Researcher: The surface we are covering is a short strand, its flanking loops and nearby helices on a DUF4174 domain-containing protein from Dyadobacter. The binder is a nanobody, numbered sequentially along its chain rather than by an antibody scheme.

The target is: MMIAIIAAESPRQVLLFYTNSGLEKQKSQMAILNARRKDIRERDIQVSQYSSTRNDLSEWKKWDVDSVNAFTFILVGRDGGEKLRSSEVVSAEKLFGLIDAMPMRKDEMRRNENNKPR

The starting nanobody is: QVQLQESGGGSVQAGGSLKLSCAASGRTSRIRVMGWFRQAPGQDREFVATIYRTGSTNYADSVKGRFTISRDNAKNTGYLQMNSLKPEDTAVYYCAAGRDGVYDDENSYDYWGQGTQVTVSS

A model of the two together, with the target as the first chain:
């Protein structure tokens, strides 16, 4: 008999990097994400925001984001890999469409379908 | 503003290996993502592999474990090491690059090479 050990999967990440000149894009992006909190939770998305006015820009360097770029959106998959990089605001449809097309997300949706009550 | 030139294509027997190169010239400091796509006769262009300047990589399932994408930022050159080649890998291979990009969406890339033929015989 096989004994299965289920390990917790890493969350998907949305990383937002912005300067003062990118505040309009940052606010627009957060409004989009906040309007879809249920969909964000369903896809296990962790949203992190990084302002250029912070004393420590280590995450900017880590993700190859120039500290003079007004706005940068990065999607990181559960495997830790970069899937999308955009200097423009990303719509909810584009974000969720991209995630839902990934093999790992399709597997999750199949598992949830099979576990639904009658 | 950016020109891409592929090289390293050719003919090889199944099980063999080839290494493709993509040399970028022009305003290359803006390139944050490089990728490879391929197109067999009568088929749609398909995603092969992508590498972001962060070192993050993505591969099509059909090539995972056999192909390795890499880049040399000092030379502004990307590479695709293709091992364990199969006849179904026969295609024209295109290099693509951009500042922004969705890893597997050819329409998200700004710059394209002319393509290099890879032929794998059984």
């Amino acid at each position: 008999m096989m004994i299965a050990i289920i390990a917790a999967e890493s969350p998907r990440q949305v990383l937002l990097f912005y300067t003062n000149s990118g505040l309009e894009k940052q606010k627009s992006q957060m409004a989009i994400l906040n309007a879809r909190r249920k969909d964000i939770r369903e896809r296990d998305i962790q949203v992190s925001q990084y302002s250029s006015t912070r004393n420590d820009l280590s995450e900017w360097k880590k993700w190859d984001v120039d500290s003079v770029n007004a706005f940068t959106f990065i999607l990181v998959g559960r495997d830790g890999g970069e899937k999308l990089r955009s200097s423009e605001v990303v719509s909810a449809e584009k974000l969720f469409g991209l995630i839902d097309a990934m093999p790992m997300r399709k597997d999750e949706m199949r598992r949830n379908e099979n576990n639904k009550p009658r | 503003q950016v020109q891409l030139q592929e090289s390293g294509g050719g003919s090889v027997q199944a099980g063999g290996s080839l290494k493709l190169s993509c040399a970028a010239s022009g305003r290359t400091s803006r390139i944050r993502v490089m990728g490879w796509f391929r197109q067999a006769p009568g088929q749609d262009r398909e995603f092969v592999a992508t590498i972001y300047r962060t070192g993050s990589t993505n591969y099509a399932d059909s090539v995972k474990g056999r192909f390795t994408i890499s880049r040399d930022n000092a030379k502004n050159t990307g590479y695709l090491q293709m091992n364990s080649l199969k006849p179904e890998d026969t295609a024209v291979y295109y290099c693509a690059a951009g500042r922004d990009g969705v890893y597997d969406d050819e329409n998200s890339y700004d710059y394209w090479g002319q393509g290099t033929q890879v032929t794998v015989s059984s």

Modeller: Every structure and every verdict on binding here comes from computation, not measurement. Each candidate is built on the best design so far, the incumbent, and compared with it.

Researcher: What does Tyr52→Arg do in the nanobody's CDR2?

Modeller: Predicted affinity is far lower. Tyr52 rests against target Glu82 and hydrogen-bonds to the backbone of Lys83, whereas the arginine candidate has no reliable pose. A flexible, charged chain may be a poor replacement for a ring beside this strand, which already carries Lys83 and Arg85.

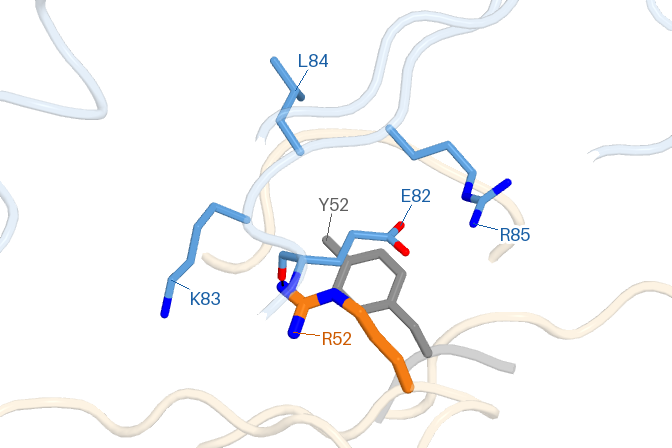
Tyr52→Arg near target Glu82, Lys83 and Arg85, with the old side chain gray, the new one orange and the target's residues blue. These views use one predicted model apiece and draw its polar contacts as dashes; some don't hold up in repeat predictions, and the text doesn't count them.

Researcher: And Gly101→Leu, in CDR3?

Modeller: That substitution is expected to hurt badly. Gly101 makes a backbone-to-backbone hydrogen bond with target Arg85, and with leucine the complex cannot be placed with confidence. Glycine may allow a close approach or a backbone shape that larger residues resist.

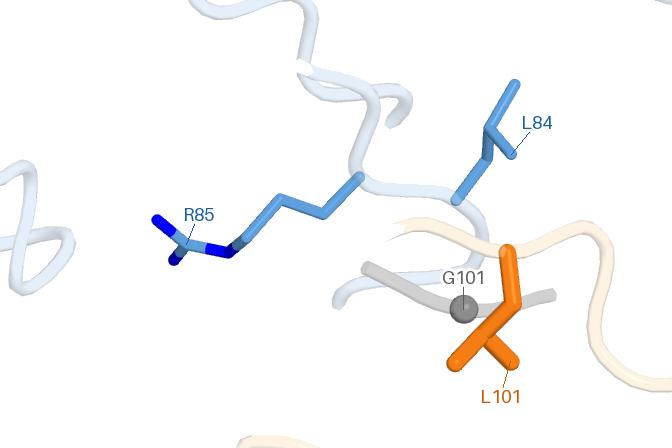
Gly101→Leu beside target Leu84 and Arg85.

Researcher: How does Ser56→Glu fare in CDR2?

Modeller: It comes out far behind in the prediction. Ser56 touches target Glu82 and hydrogen-bonds to its backbone. Glutamate yields no trustworthy pose, plausibly because it brings a longer, negative side chain up to a loop that is already acidic.

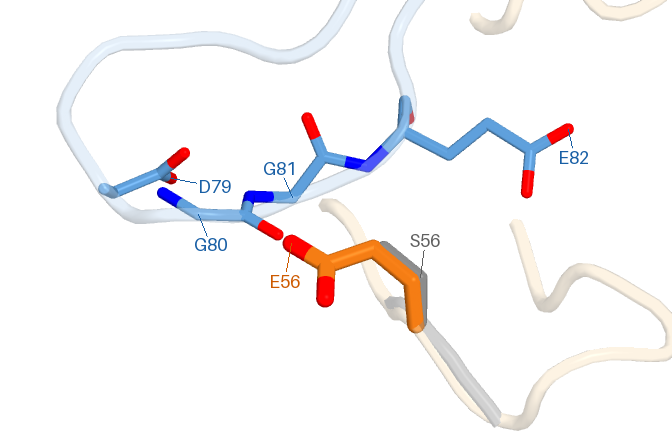
Ser56→Glu laid onto the earlier design's pose, with target Asp79, Gly80, Gly81 and Glu82.

Researcher: What about Asp100→Ser in CDR3?

Modeller: Predicted affinity drops sharply. Asp100 lies against target Arg85 and Ser86 and hydrogen-bonds to Ser87, including its backbone. The serine candidate has no dependable pose, and I would infer that it lacks the reach or the charge this spot needs.

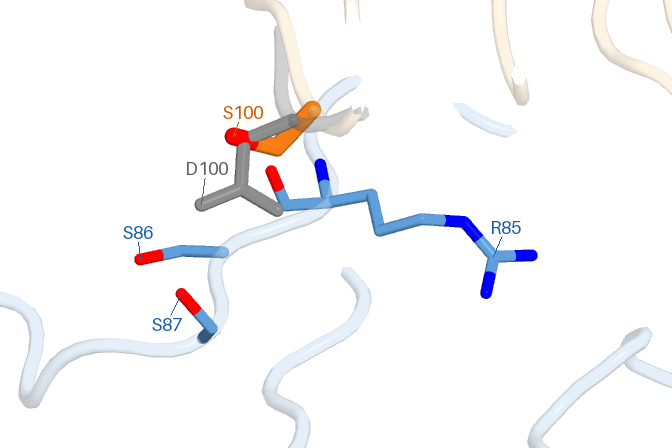
Asp100→Ser laid onto the earlier design's pose, with target Arg85, Ser86 and Ser87.

Researcher: Take Asn58→Glu, in CDR2.

Modeller: It is expected to hurt a great deal. Asn58 hydrogen-bonds to the backbone of target Glu82, and both touches and hydrogen-bonds to Lys83. Glutamate leaves the pose unresolved. It might seem a natural partner for lysine, but it is longer than asparagine and cannot donate a side-chain hydrogen bond.

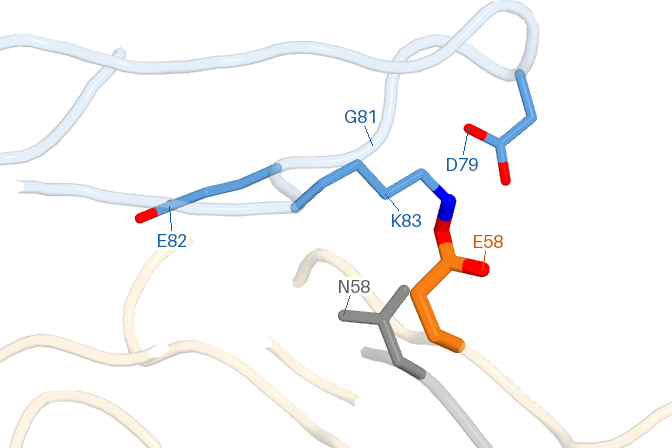
Asn58→Glu near target Asp79, Gly81, Glu82 and Lys83.

Researcher: What happens with Tyr52→Trp?

Modeller: This candidate comes out far ahead in the prediction and becomes the incumbent. Tyrosine touches target Glu82 and bonds to the Lys83 backbone. Tryptophan bonds to the Glu82 backbone instead and lies against both Glu82 and Arg85. Its broader ring probably covers more of the strand, and aromatic faces generally pair well with arginine.

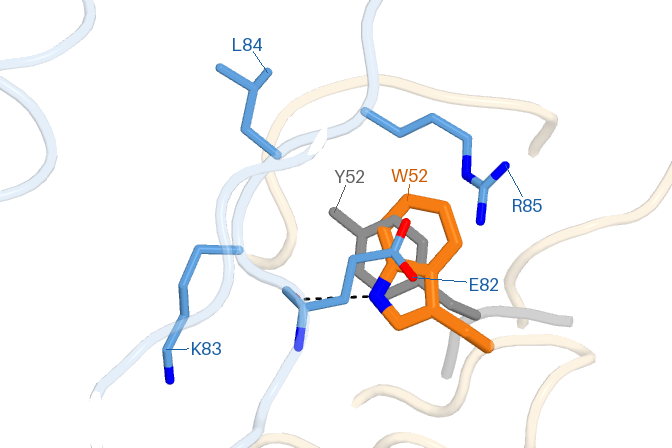
Tyr52→Trp with target Glu82, Lys83, Leu84 and Arg85.

Researcher: With Trp52 carried forward, what does Tyr103→Leu do in CDR3?

Modeller: Predicted affinity is much lower. Tyr103 pairs its backbone with that of target Lys83 and also leans on that residue. No convincing pose emerges for leucine. It has the same backbone groups to offer, so the ring may be what holds them in position.

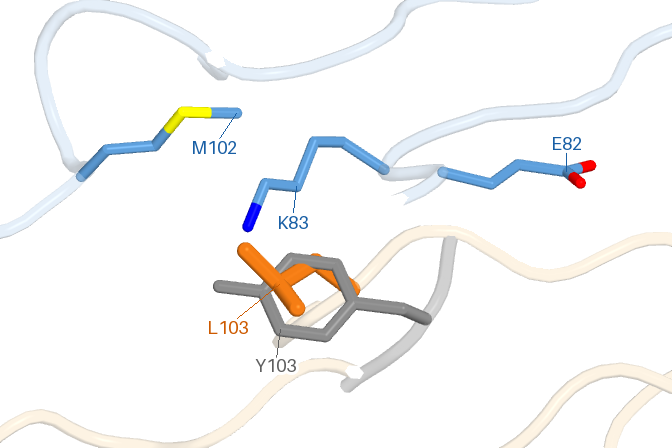
Tyr103→Leu near target Glu82, Lys83 and Met102.

Researcher: And its neighbour, Val102→Tyr?

Modeller: It comes out behind in the prediction. Valine touches only Leu98, on a target helix. Tyrosine reaches Lys83, Leu84, Leu98 and Met102 and adds a hydrogen bond to the Leu98 backbone. Those contacts do not explain the loss, though the bulk may strain the fit. Touching more of the target is not automatically a gain.

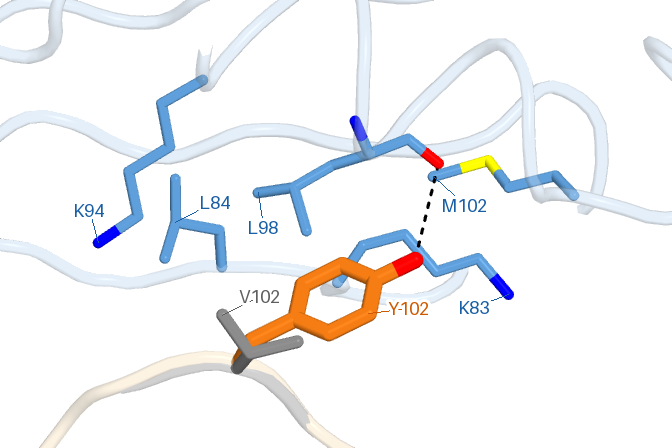
Val102→Tyr among target Lys83, Leu84, Lys94, Leu98 and Met102.

Researcher: How about Gly101→Asp?

Modeller: That is expected to hurt severely. The nanobody shifts to a different pose, in which the backbone bond to target Arg85 is gone. Asp101 instead pairs its backbone with target Val47 and Gln49, and touches and hydrogen-bonds to Ser48. The move suggests that the original site does not readily accommodate this side chain.

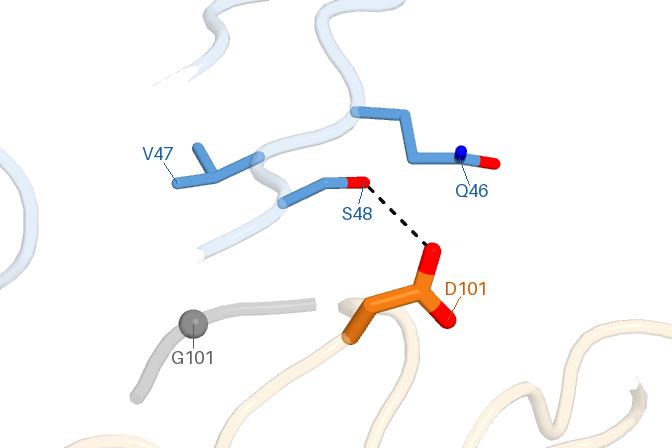
Gly101→Asp with the old binder laid onto the new pose, beside target Gln46, Val47 and Ser48.

Researcher: What does Asn58→Gln give?

Modeller: Far lower predicted affinity. Glutamine keeps the contact and hydrogen bond with target Lys83 and also touches Gly81, but it loses asparagine's bond to the Glu82 backbone. Glutamine and glutamate are both one carbon longer than asparagine, so length looks like their shared problem.

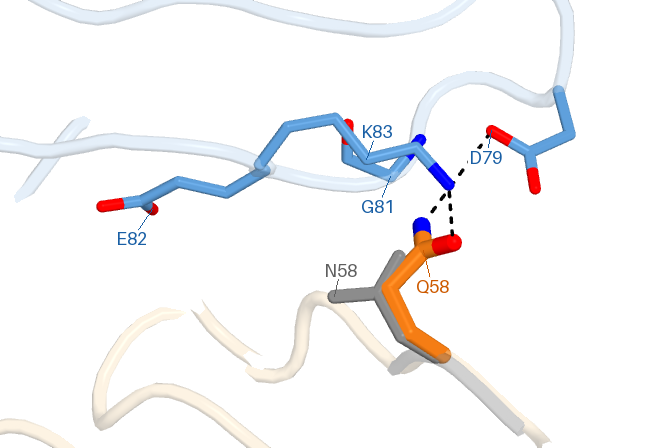
Asn58→Gln near target Asp79, Gly81, Glu82 and Lys83.

Researcher: Consider Arg53→His in CDR2.

Modeller: The candidate falls far behind in the prediction. Arg53 forms a salt bridge with Asp64, in a target loop, and the histidine version cannot be positioned reliably. Being shorter and mostly uncharged, histidine probably cannot sustain that pairing.

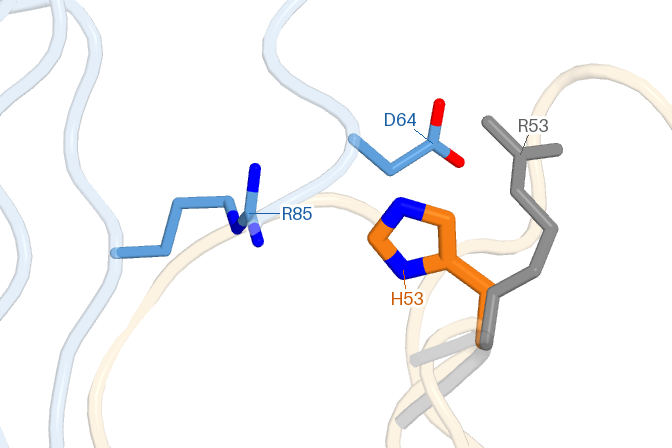
Arg53→His with target Asp64 and Arg85.

Researcher: And Val102→Thr?

Modeller: Predicted affinity is about the same, so the incumbent keeps valine. Both residues rest against target Leu98. Threonine has nearly valine's branched shape, with a hydroxyl in place of a methyl, which suggests that compact size matters more here than a purely hydrophobic surface.

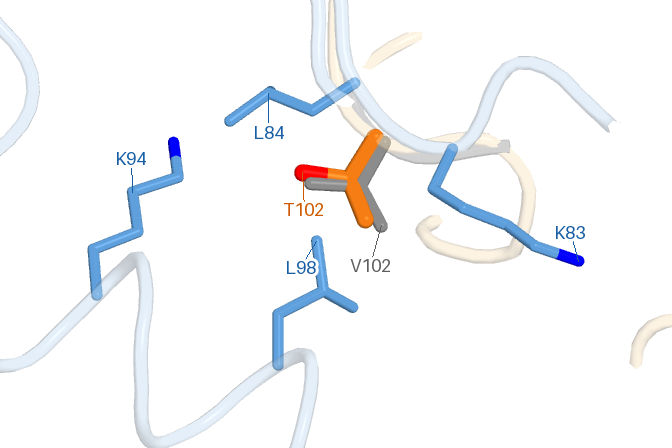
Val102→Thr near target Lys83, Leu84, Lys94 and Leu98.

Researcher: What is the outcome for Tyr103→Gln?

Modeller: It is expected to hurt substantially. Tyrosine has its backbone bond and close contact with target Lys83, while glutamine gives no credible pose. Neither a hydrophobic nor a polar chain has stood in for it, which again points to a role for the ring.

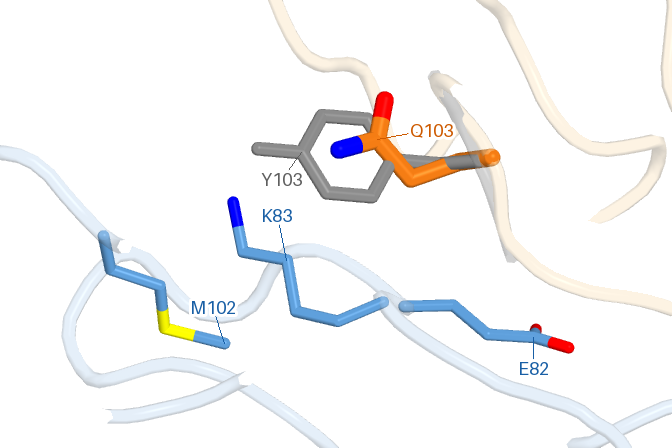
Tyr103→Gln near target Glu82, Lys83 and Met102.

Researcher: How does Asp100→Glu compare?

Modeller: Predicted affinity is higher, and this candidate becomes the incumbent. With Trp52 present, Asp100 touches only target Arg85, having lost its contacts with Ser86 and Ser87. Glutamate lies against Arg85 and Ser86 and restores the hydrogen bonds to Ser87, backbone included. The extra carbon seems to supply reach while preserving the charge.

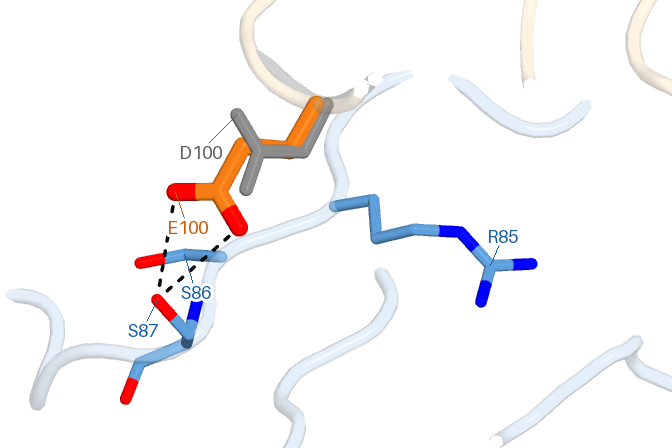
Asp100→Glu with target Arg85, Ser86 and Ser87.

Researcher: Now that both Trp52 and Glu100 are in place, what does Gly101→Leu do?

Modeller: It comes out well behind in the prediction, by a large margin once again. This time the backbone bond to target Arg85 survives, and the nanobody's Glu100 even gains a contact with Ser87. The contacts therefore do not account for the result, although crowding or backbone strain would fit every substitution at this glycine.

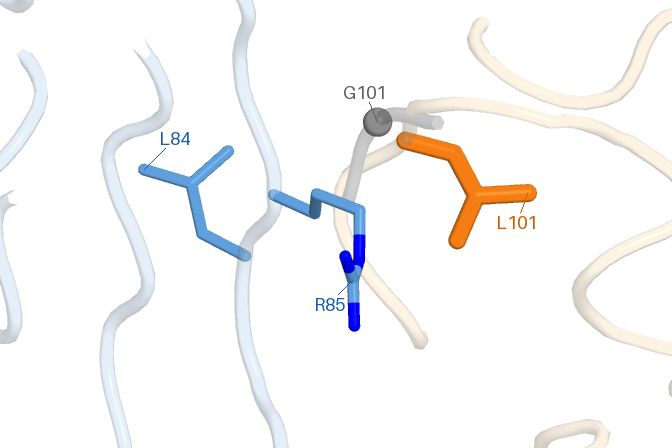
Gly101→Leu beside target Leu84 and Arg85.

Researcher: What about Thr54→Arg in CDR2?

Modeller: It is expected neither to help nor to hurt, and threonine stays. Both side chains sit against target Trp63 and Asp64. Arginine forms no new salt bridge, so merely putting a positive charge near an acid appears to earn nothing.

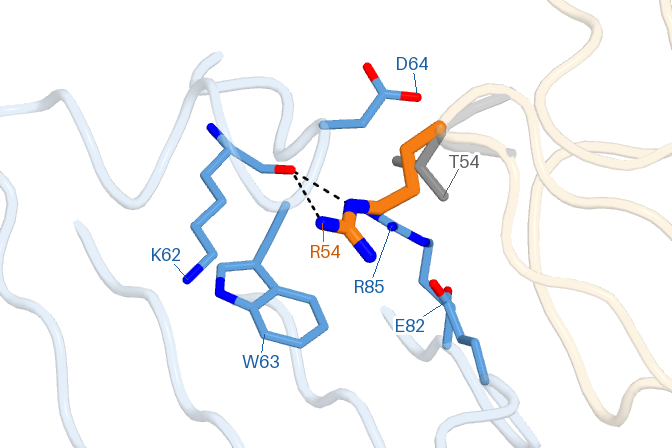
Thr54→Arg near target Lys62, Trp63, Asp64, Glu82 and Arg85.

Researcher: And Asn107→Asp in CDR3?

Modeller: The candidate comes out level in the prediction and is not carried forward. Neither residue makes a lasting contact with the target, so the added charge presumably has little to act on.

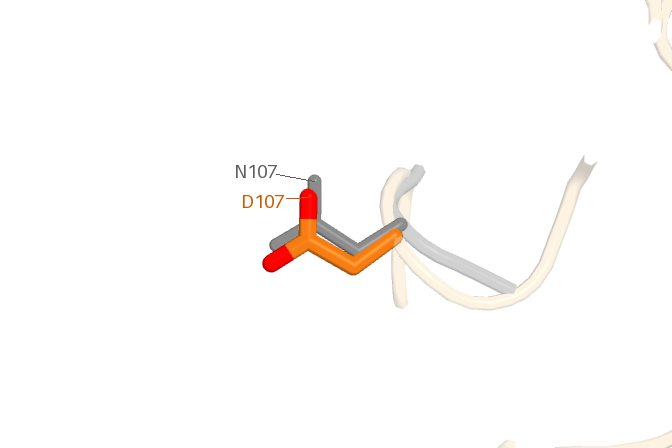
Asn107→Asp, with no target residue close enough to be drawn.

Researcher: How does Thr57→Leu do in CDR2?

Modeller: Predicted affinity is essentially unchanged, so the incumbent stands. Threonine only grazes target Gly81, and leucine does the same. The larger hydrophobic group apparently finds no surface to bury itself against.

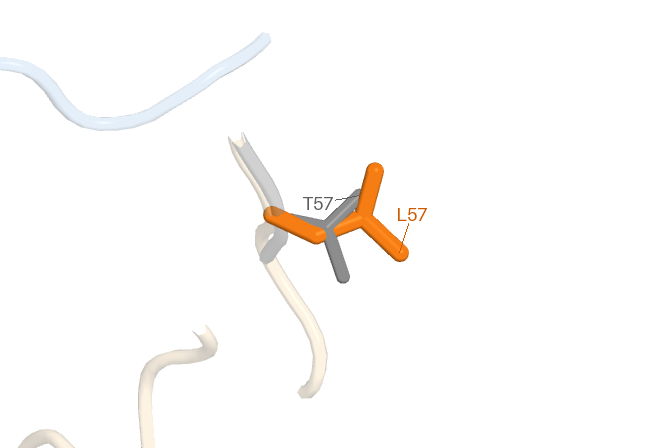
Thr57→Leu, with no target residue close enough to be drawn.

Researcher: What does Arg32→Asp do in CDR1?

Modeller: It is expected to hurt greatly. Arg32 forms a salt bridge with target Asp64 and hydrogen-bonds to its backbone, while lying against Arg85 despite their like charges. With aspartate, no pose is predicted with confidence. Reversing the charge could relieve that repulsion, but it probably costs more by setting a short acid opposite Asp64.

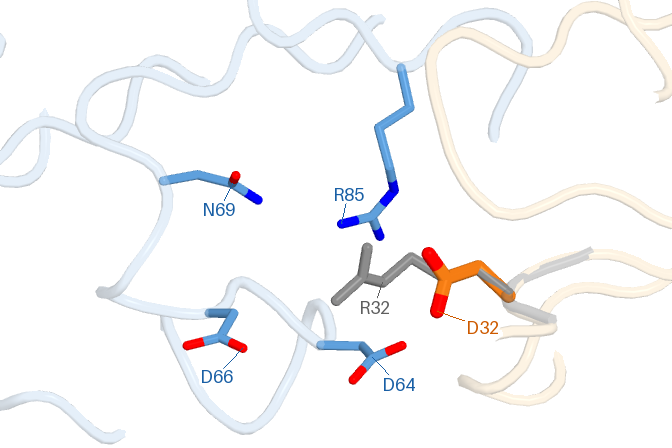
Arg32→Asp laid onto the earlier design's pose, with target Asp64, Asp66, Asn69 and Arg85.

Researcher: Which design is best overall?

Modeller: The one carrying Tyr52→Trp and Asp100→Glu. Its predicted affinity is far higher than that of the starting nanobody, and its interface is modelled with confidence.

Its sequence is: QVQLQESGGGSVQAGGSLKLSCAASGRTSRIRVMGWFRQAPGQDREFVATIWRTGSTNYADSVKGRFTISRDNAKNTGYLQMNSLKPEDTAVYYCAAGREGVYDDENSYDYWGQGTQVTVSS

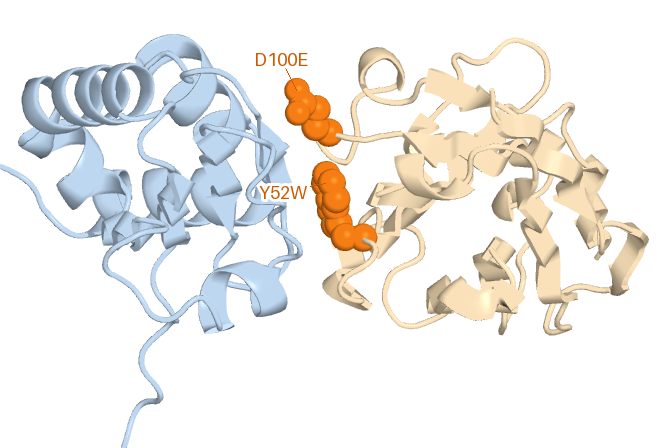
The whole final complex, with the target pale blue, the binder pale orange and the side chains that differ from the start shown as orange spheres.

Researcher: So what does this target want from a binder?

Modeller: The predictions favor a close fit along the target's stretch from Glu82 to Ser87. In the nanobody's CDR3, that means glycine at 101 and tyrosine at 103, pairing their backbones with target Arg85 and Lys83. It also means glutamate at 100 to reach Ser87, and a compact valine or threonine at 102 against Leu98.

In CDR2, they favor tryptophan's broad ring at 52, across target Glu82 and Arg85, with short polar residues, Ser56 and Asn58, bonding to the Glu82 backbone. Arginines at binder positions 32 and 53 hold target Asp64. Binder positions 54, 57 and 107 tolerate the substitutions tried, without predicted gain.

The predictions argue against giving 101 a side chain, adding bulk at 102, lengthening 58, placing an acid at 32 or 56, or shrinking 100 to serine. They also disfavor giving up the charge at 53 or the aromatic rings at 52 and 103.